# Side-chain substitutions in a nanobody against a DUF1364 domain-containing protein

The target is a DUF1364 domain-containing protein: MSKSNKLRNSARGQECNIRIPSVCNFNPETTILAHVGSGAGWGGKSRDIEGSFCCSACHDAIDGRTRTPFTAIELKLWAKEGAERTREHWEQIGLIKVPA

The starting nanobody, numbered sequentially along its chain, is: QVQLVESGGGLVQAGGSLRLSCAASGFTVSDYNMHWYRQAPGKEREWVAAISYDDGSTHYADSVKGRFTISRDNAKNTVYLQMNSLKPEDTAVYYCNVVIELRPGNIRLYWGQGTQVTVSS

Every structure and outcome here is a computed prediction, and none rests on a binding measurement.

Round 1. If we introduce S52R into the starting design, our first reference, what we see is steady predicted binding. Ser52, in CDR2, has no lasting contact with the target, and the arginine ends up near target Arg67, a like charge. Elsewhere, binder His35 gains packing on target Glu74 but loses it on Trp78, while binder Tyr37 loses its hydrogen bond to Trp78 and binder Glu44 its salt bridge to target Arg85. The reference stays.

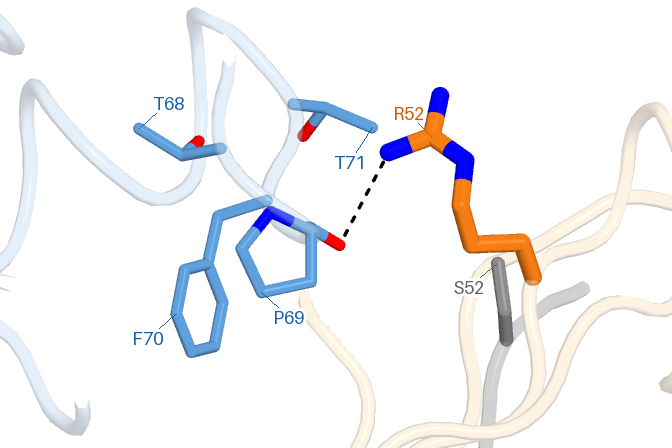
S52R near target Thr68, Pro69, Phe70 and Thr71, with the old side chain in gray, the new one in orange and target residues in blue. These views use one predicted model apiece and draw its polar contacts as dashes; a bond that most other predictions lack is treated as absent in the text.

Round 2. If V99E is introduced into the binder, predicted binding weakens sharply. Val99, in CDR3, packs against Ile73 on a target helix, whereas the glutamate variant cannot be placed with confidence. Burying a charge is costly, and burying it near the target's acidic Glu74 is probably worse still. We keep valine.

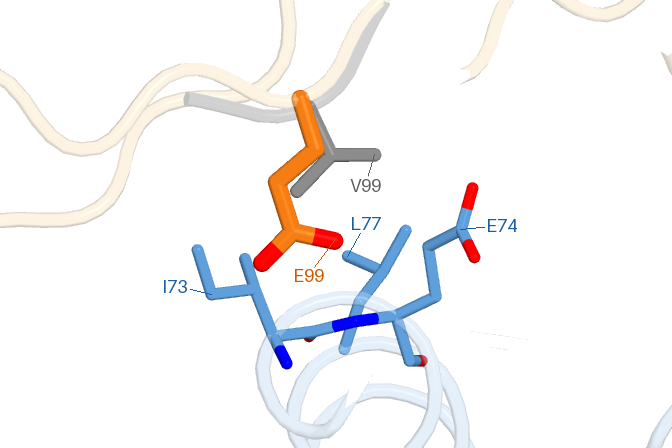
V99E laid onto the earlier design's pose, with target Ile73, Glu74 and Leu77.

Round 3. Once H35K is introduced, the nanobody is predicted to be a tighter binder. His35, in CDR1, hydrogen-bonds to target Glu74 and packs against Phe70 and Trp78. Lysine gives up Phe70 but keeps Trp78 and forms a salt bridge with Glu74, a charge pairing that may explain the gain. Binder Trp47 and Ala50 also pick up target Ser22 and Phe70, respectively, while binder Val99 leaves Ile73. This becomes the reference.

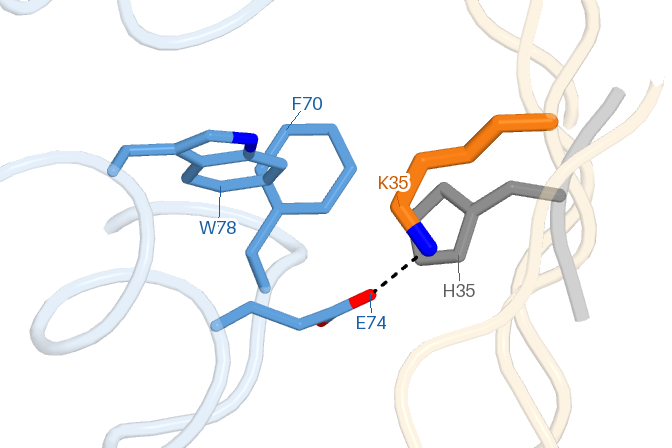
H35K with target Phe70, Glu74 and Trp78.

Round 4. If we introduce S52A, I107V and L109Q together, we see much looser predicted binding. In the reference, Ser52 only grazes target Pro69, while Ile107 and Leu109 in CDR3 rest on target Ile73 and Leu77, respectively. The variant has no reliable pose. Shortening one hydrophobic side chain and making another polar could undermine the grip on the helix, but we cannot assign the loss to any single substitution. All three are dropped.

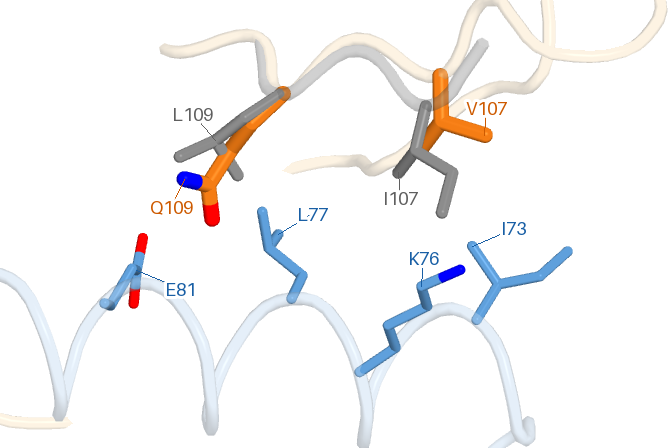
I107V and L109Q laid onto the earlier design's pose, with target Ile73, Lys76, Leu77 and Glu81.

Round 5. If N33L is introduced, binding to the target is expected to weaken greatly. Asn33, in CDR1, packs against target Glu74 and hydrogen-bonds to it. Leucine is similar in size but cannot make that bond, and it settles against target Phe70 and Thr71 instead. The pose shifts, separating binder Lys35, Glu44 and Ala50 from target Trp78, Arg19 and Phe70, respectively. The amide seems to help position the nanobody, and we keep it.

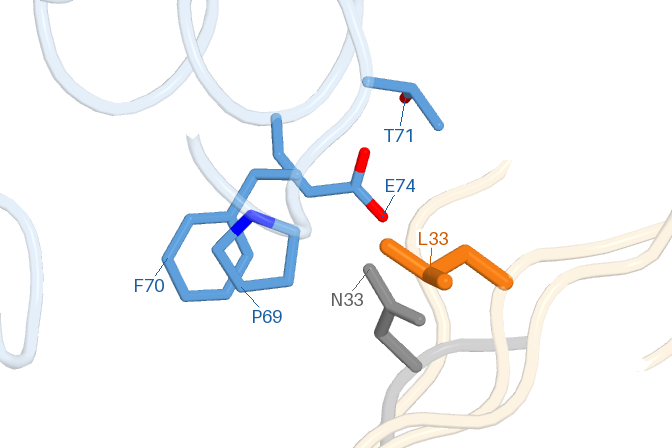
N33L with target Pro69, Phe70, Thr71 and Glu74.

Round 6. Once V99I is introduced, the design becomes a tighter binder in the prediction. In the current reference, Val99 lies against target Glu74 and Leu77. Isoleucine keeps both and extends to Trp78, and binder Ile107 gains contact with Leu77. The extra carbon probably fills space along the helix while preserving valine's branching next to the backbone. We take this as the reference.

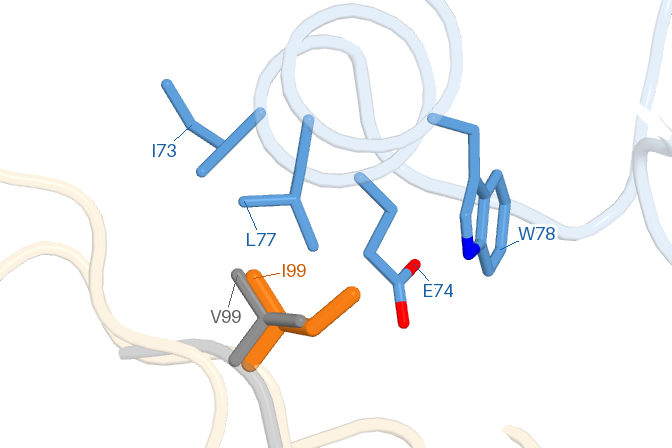
V99I with target Ile73, Glu74, Leu77 and Trp78.

Round 7. With N33D, what we see is far looser predicted binding. In this reference, Asn33 hydrogen-bonds to both target Glu74 and the backbone of target Pro69. Aspartate has nearly the same shape, yet no dependable pose emerges. The likely reason is that it replaces a hydrogen-bond donor with a negative charge, facing partners that both need donors. Asparagine stays.

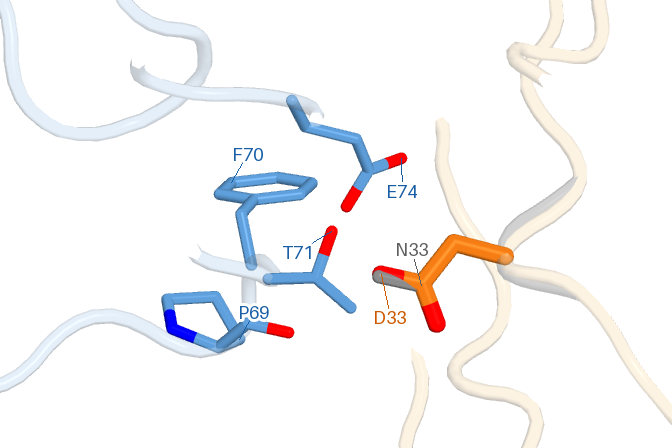
N33D laid onto the earlier design's pose, with target Pro69, Phe70, Thr71 and Glu74.

Round 8. If K35H, S52R and L109G are introduced together, predicted binding improves. The restored His35 trades lysine's salt bridge for a hydrogen bond to target Glu74, keeps Trp78 and regains Phe70. Arg52 packs against target Pro69 and hydrogen-bonds to its backbone, where serine hardly reached. Gly109 gives up most of leucine's contact with target Leu77. Binder Trp47 takes over from Ala50 on Phe70, and binder Tyr53 and Ile99 gain target Thr71 and Ile73, respectively. No substitution can be credited alone, but notice that S52R made little difference in round 1, so its surroundings may matter. All three enter the reference.

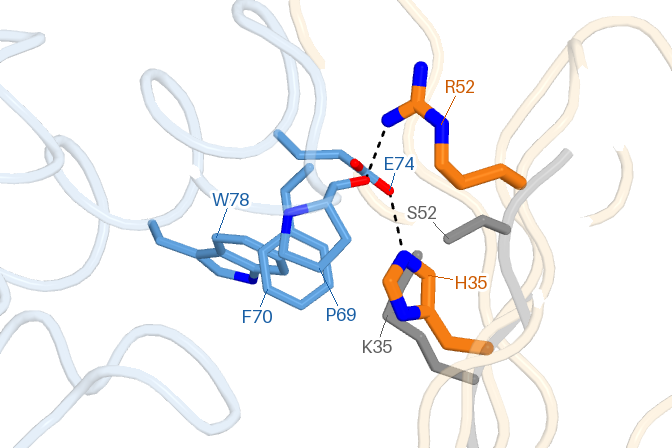
K35H and S52R with target Pro69, Phe70, Glu74 and Trp78.

Round 9. Once G109T is introduced, the nanobody is predicted to be neither a tighter nor a weaker binder. Threonine packs against target Leu77, which glycine only brushes. An added contact need not be a useful one, perhaps because binder Ile99 and Ile107 already cover this leucine. The reference keeps glycine.

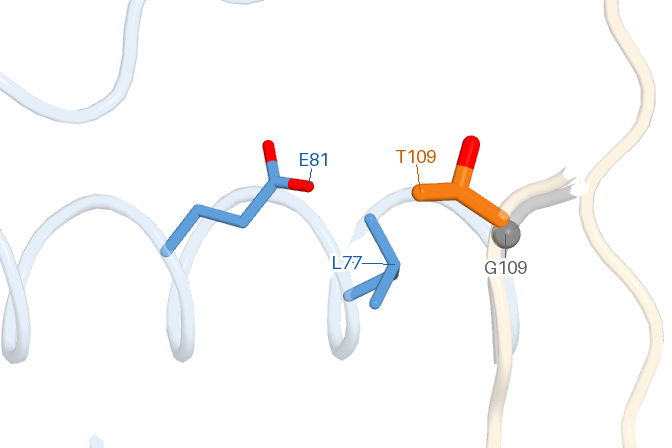
G109T with target Leu77 and Glu81.

Round 10. If we introduce N33L, Y53H and I107W, we see much looser modelled binding. Leu33 packs against target Phe70, Thr71 and Glu74 but lacks asparagine's hydrogen bonds. His53, in CDR2, nearly loses tyrosine's contact with Thr71, while Trp107 meets the same target residues as isoleucine: Ile73, Lys76 and Leu77. Binder His35 gains packing on Glu74, and binder Glu101 leaves Ile73. Round 5 makes N33L the leading suspect, though the others may contribute. None is kept.

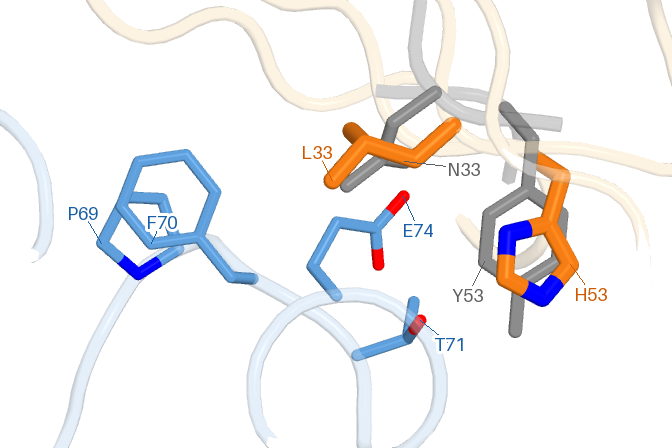
N33L and Y53H with target Pro69, Phe70, Thr71 and Glu74.

Round 11. If N33R is introduced, predicted binding to the target falls steeply. A positive charge might seem a good partner for target Glu74, but the variant yields no trustworthy pose. Arginine is probably too long for the space where asparagine links Glu74 to the Pro69 backbone. The site appears to need the right size as well as a donor, so Asn33 remains.

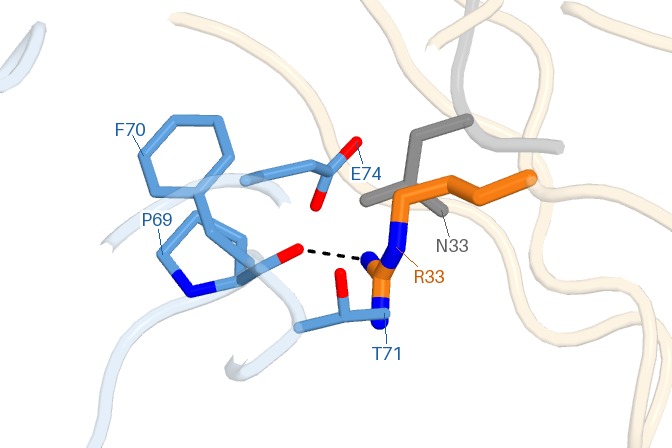
N33R with target Pro69, Phe70, Thr71 and Glu74.

Round 12. Once R52F is introduced, the design is expected to be a much weaker binder. Phenylalanine still packs against target Pro69, now joined by binder Trp47, but cannot reproduce arginine's hydrogen bond to the backbone. Binder Asn33 loses its own bond to Pro69, and binder His35 and Glu44 lose target Trp78 and Arg19, respectively. Since earlier references managed with serine, the rigid ring may be disturbing the fit in addition to removing a bond. We keep arginine.

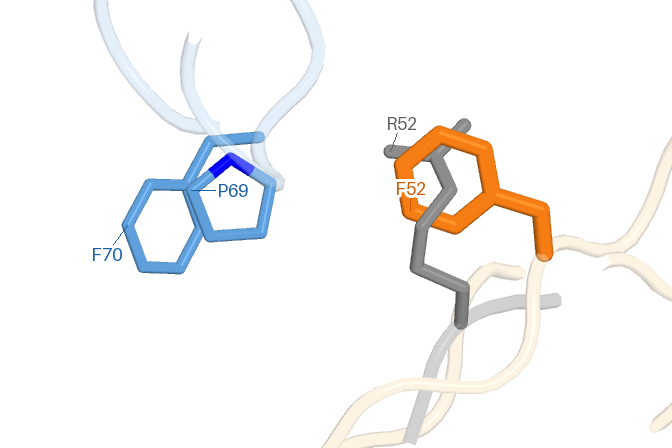
R52F with target Pro69 and Phe70.

Round 13. With I99L, what we see is looser predicted binding. Leucine retains target Glu74, Leu77 and Trp78 but no longer reaches Ile73. The two side chains are equal in size and both hydrophobic, so shape is the likely difference: leucine branches one carbon farther from the backbone and may fit the helix less snugly. Isoleucine stays.

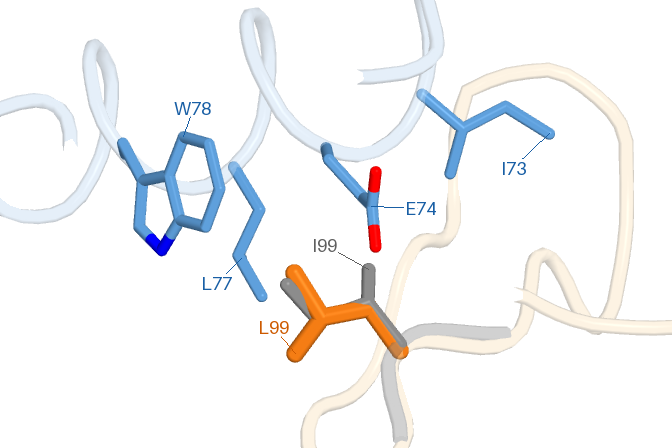
I99L with target Ile73, Glu74, Leu77 and Trp78.

Round 14. If I99S is introduced, binding is predicted to weaken greatly. Isoleucine spans target Ile73, Glu74, Leu77 and Trp78, whereas the serine variant has no convincing pose. A small polar side chain presumably leaves this largely hydrophobic surface unfilled. Read alongside glutamate, valine and leucine, this suggests that position 99 needs nonpolar bulk first and the right shape second. The reference is unchanged.

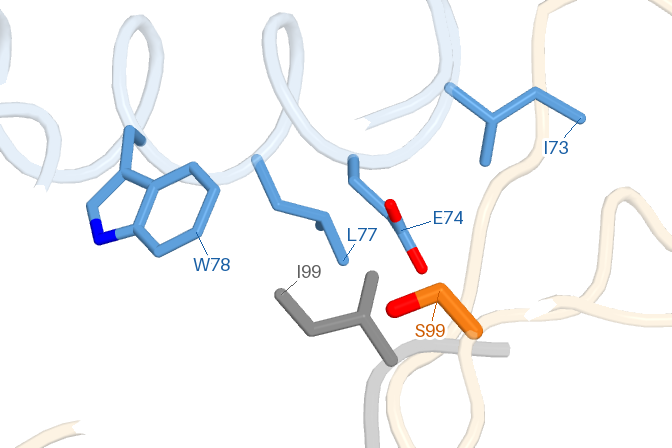
I99S with target Ile73, Glu74, Leu77 and Trp78.

Round 15. Once N33Y, H35Y and R108Y are introduced, the nanobody becomes a far weaker binder in the prediction. Asn33 and His35 both hydrogen-bond to target Glu74 in the reference, while Arg108, in CDR3, only skims target Leu77. The variant cannot be positioned reliably. Two large rings may crowd the space around Glu74, although this round cannot separate the three effects. We carry none forward.

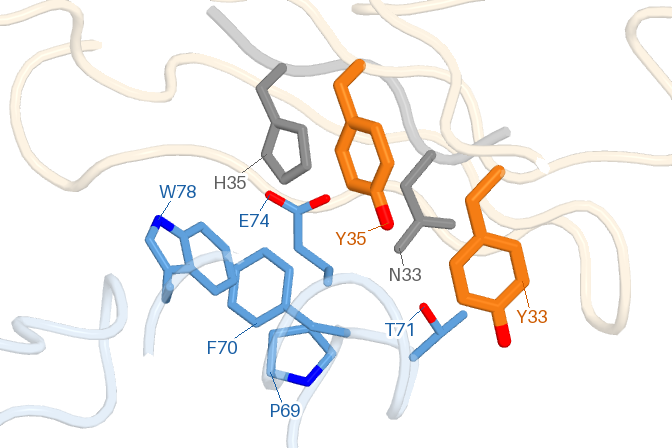
N33Y and H35Y with target Pro69, Phe70, Thr71, Glu74 and Trp78.

Round 16. If we introduce A50S, R108H and G109N, we see steady predicted binding. Ser50, in CDR2, is as marginal against target Phe70 as alanine, and His108 loses arginine's faint contact with Leu77. Asn109 packs against Leu77 and hydrogen-bonds to target Glu81. Meanwhile, binder Asn33 loses its bond to the Pro69 backbone, and binder His35 and Trp47 lose Trp78 and Phe70, respectively. Gains and losses may cancel, and the reference stands.

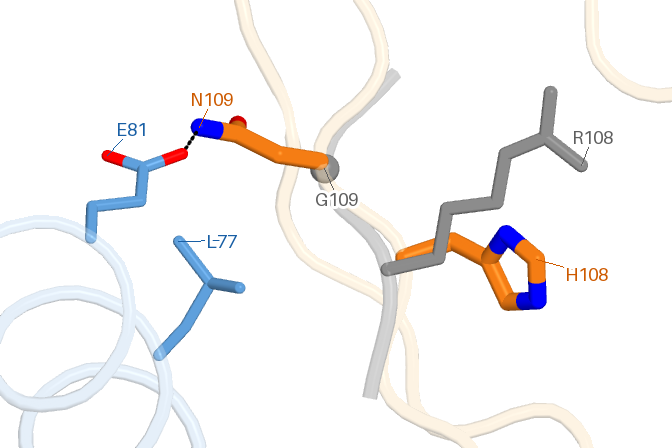
G109N and R108H with target Leu77 and Glu81.

Round 17. If R108V is introduced, predicted binding stays about the same. Valine, like arginine, makes only glancing contact with target Leu77. Removing both length and charge to so little effect suggests that this side chain lies outside the working interface. Arg108 remains.

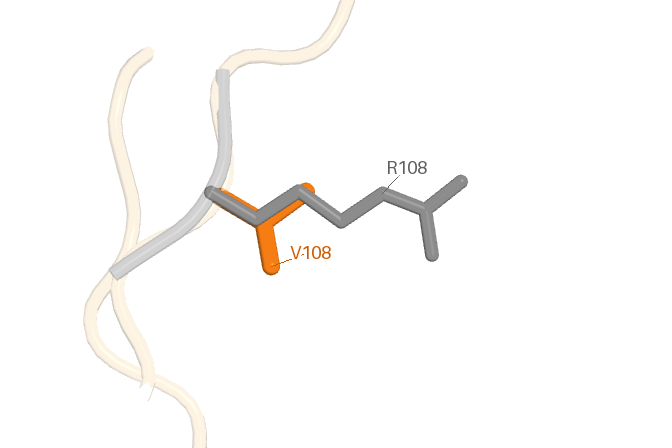
R108V, with no target residue close enough to be drawn.

Round 18. Once G109S is introduced, the design is expected to bind neither more tightly nor more weakly. Serine lightly touches target Leu77 and Glu81, and binder Ile99 loses contact with Ile73. That loss has little effect here, so the same missing contact may not fully explain round 13. We keep glycine.

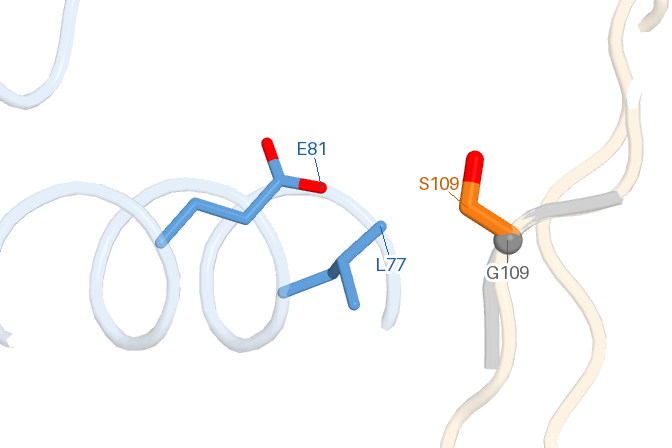
G109S with target Leu77 and Glu81.

The best design overall is the reference from round 8, which differs from the start by S52R, V99I and L109G. It has a confidently modelled interface and is predicted to bind far better than the starting nanobody.

Its sequence is: QVQLVESGGGLVQAGGSLRLSCAASGFTVSDYNMHWYRQAPGKEREWVAAIRYDDGSTHYADSVKGRFTISRDNAKNTVYLQMNSLKPEDTAVYYCNVIIELRPGNIRGYWGQGTQVTVSS

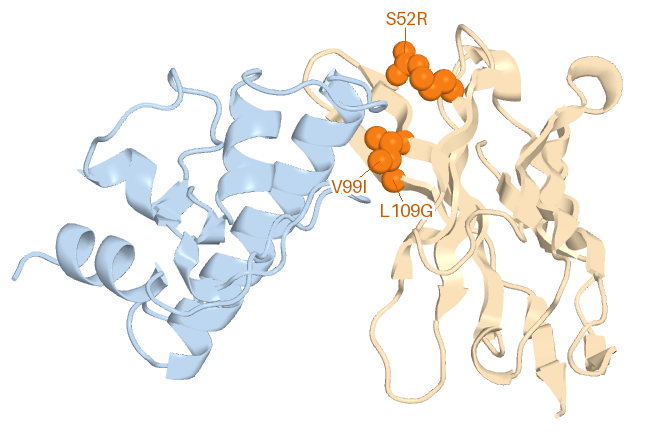
The whole final complex, with the target in pale blue, the binder in pale orange and the side chains that differ from the start as orange spheres.

For this target, the predictions favor a binder that combines hydrophobic packing on the helix from Ile73 to Trp78 with well-placed hydrogen bonds to Glu74 and the Pro69 backbone. Binder position 99 does best with isoleucine, ahead of valine and leucine. Position 33 wants asparagine, a compact neutral donor that serves both polar sites. Position 35 needs a partner for Glu74 that can also lie against Trp78, and either histidine or lysine can serve, depending on the other residues. Arginine suits position 52 in the final setting, where it reaches the Pro69 backbone.

Around this core, binder Ile107 and Glu101 pack on the helix, Tyr53 and His59 meet target Thr71 and Pro69, and the framework's Trp47 and Glu44 engage the target loop from Arg19 to Ser22. None of these is varied alone, so their preferences remain uncertain. Binder positions 108 and 109 look tolerant, with little to gain from added contacts. The predictions argue against acidic or small polar side chains at 99, hydrophobic, acidic or long ones at 33, and phenylalanine at 52.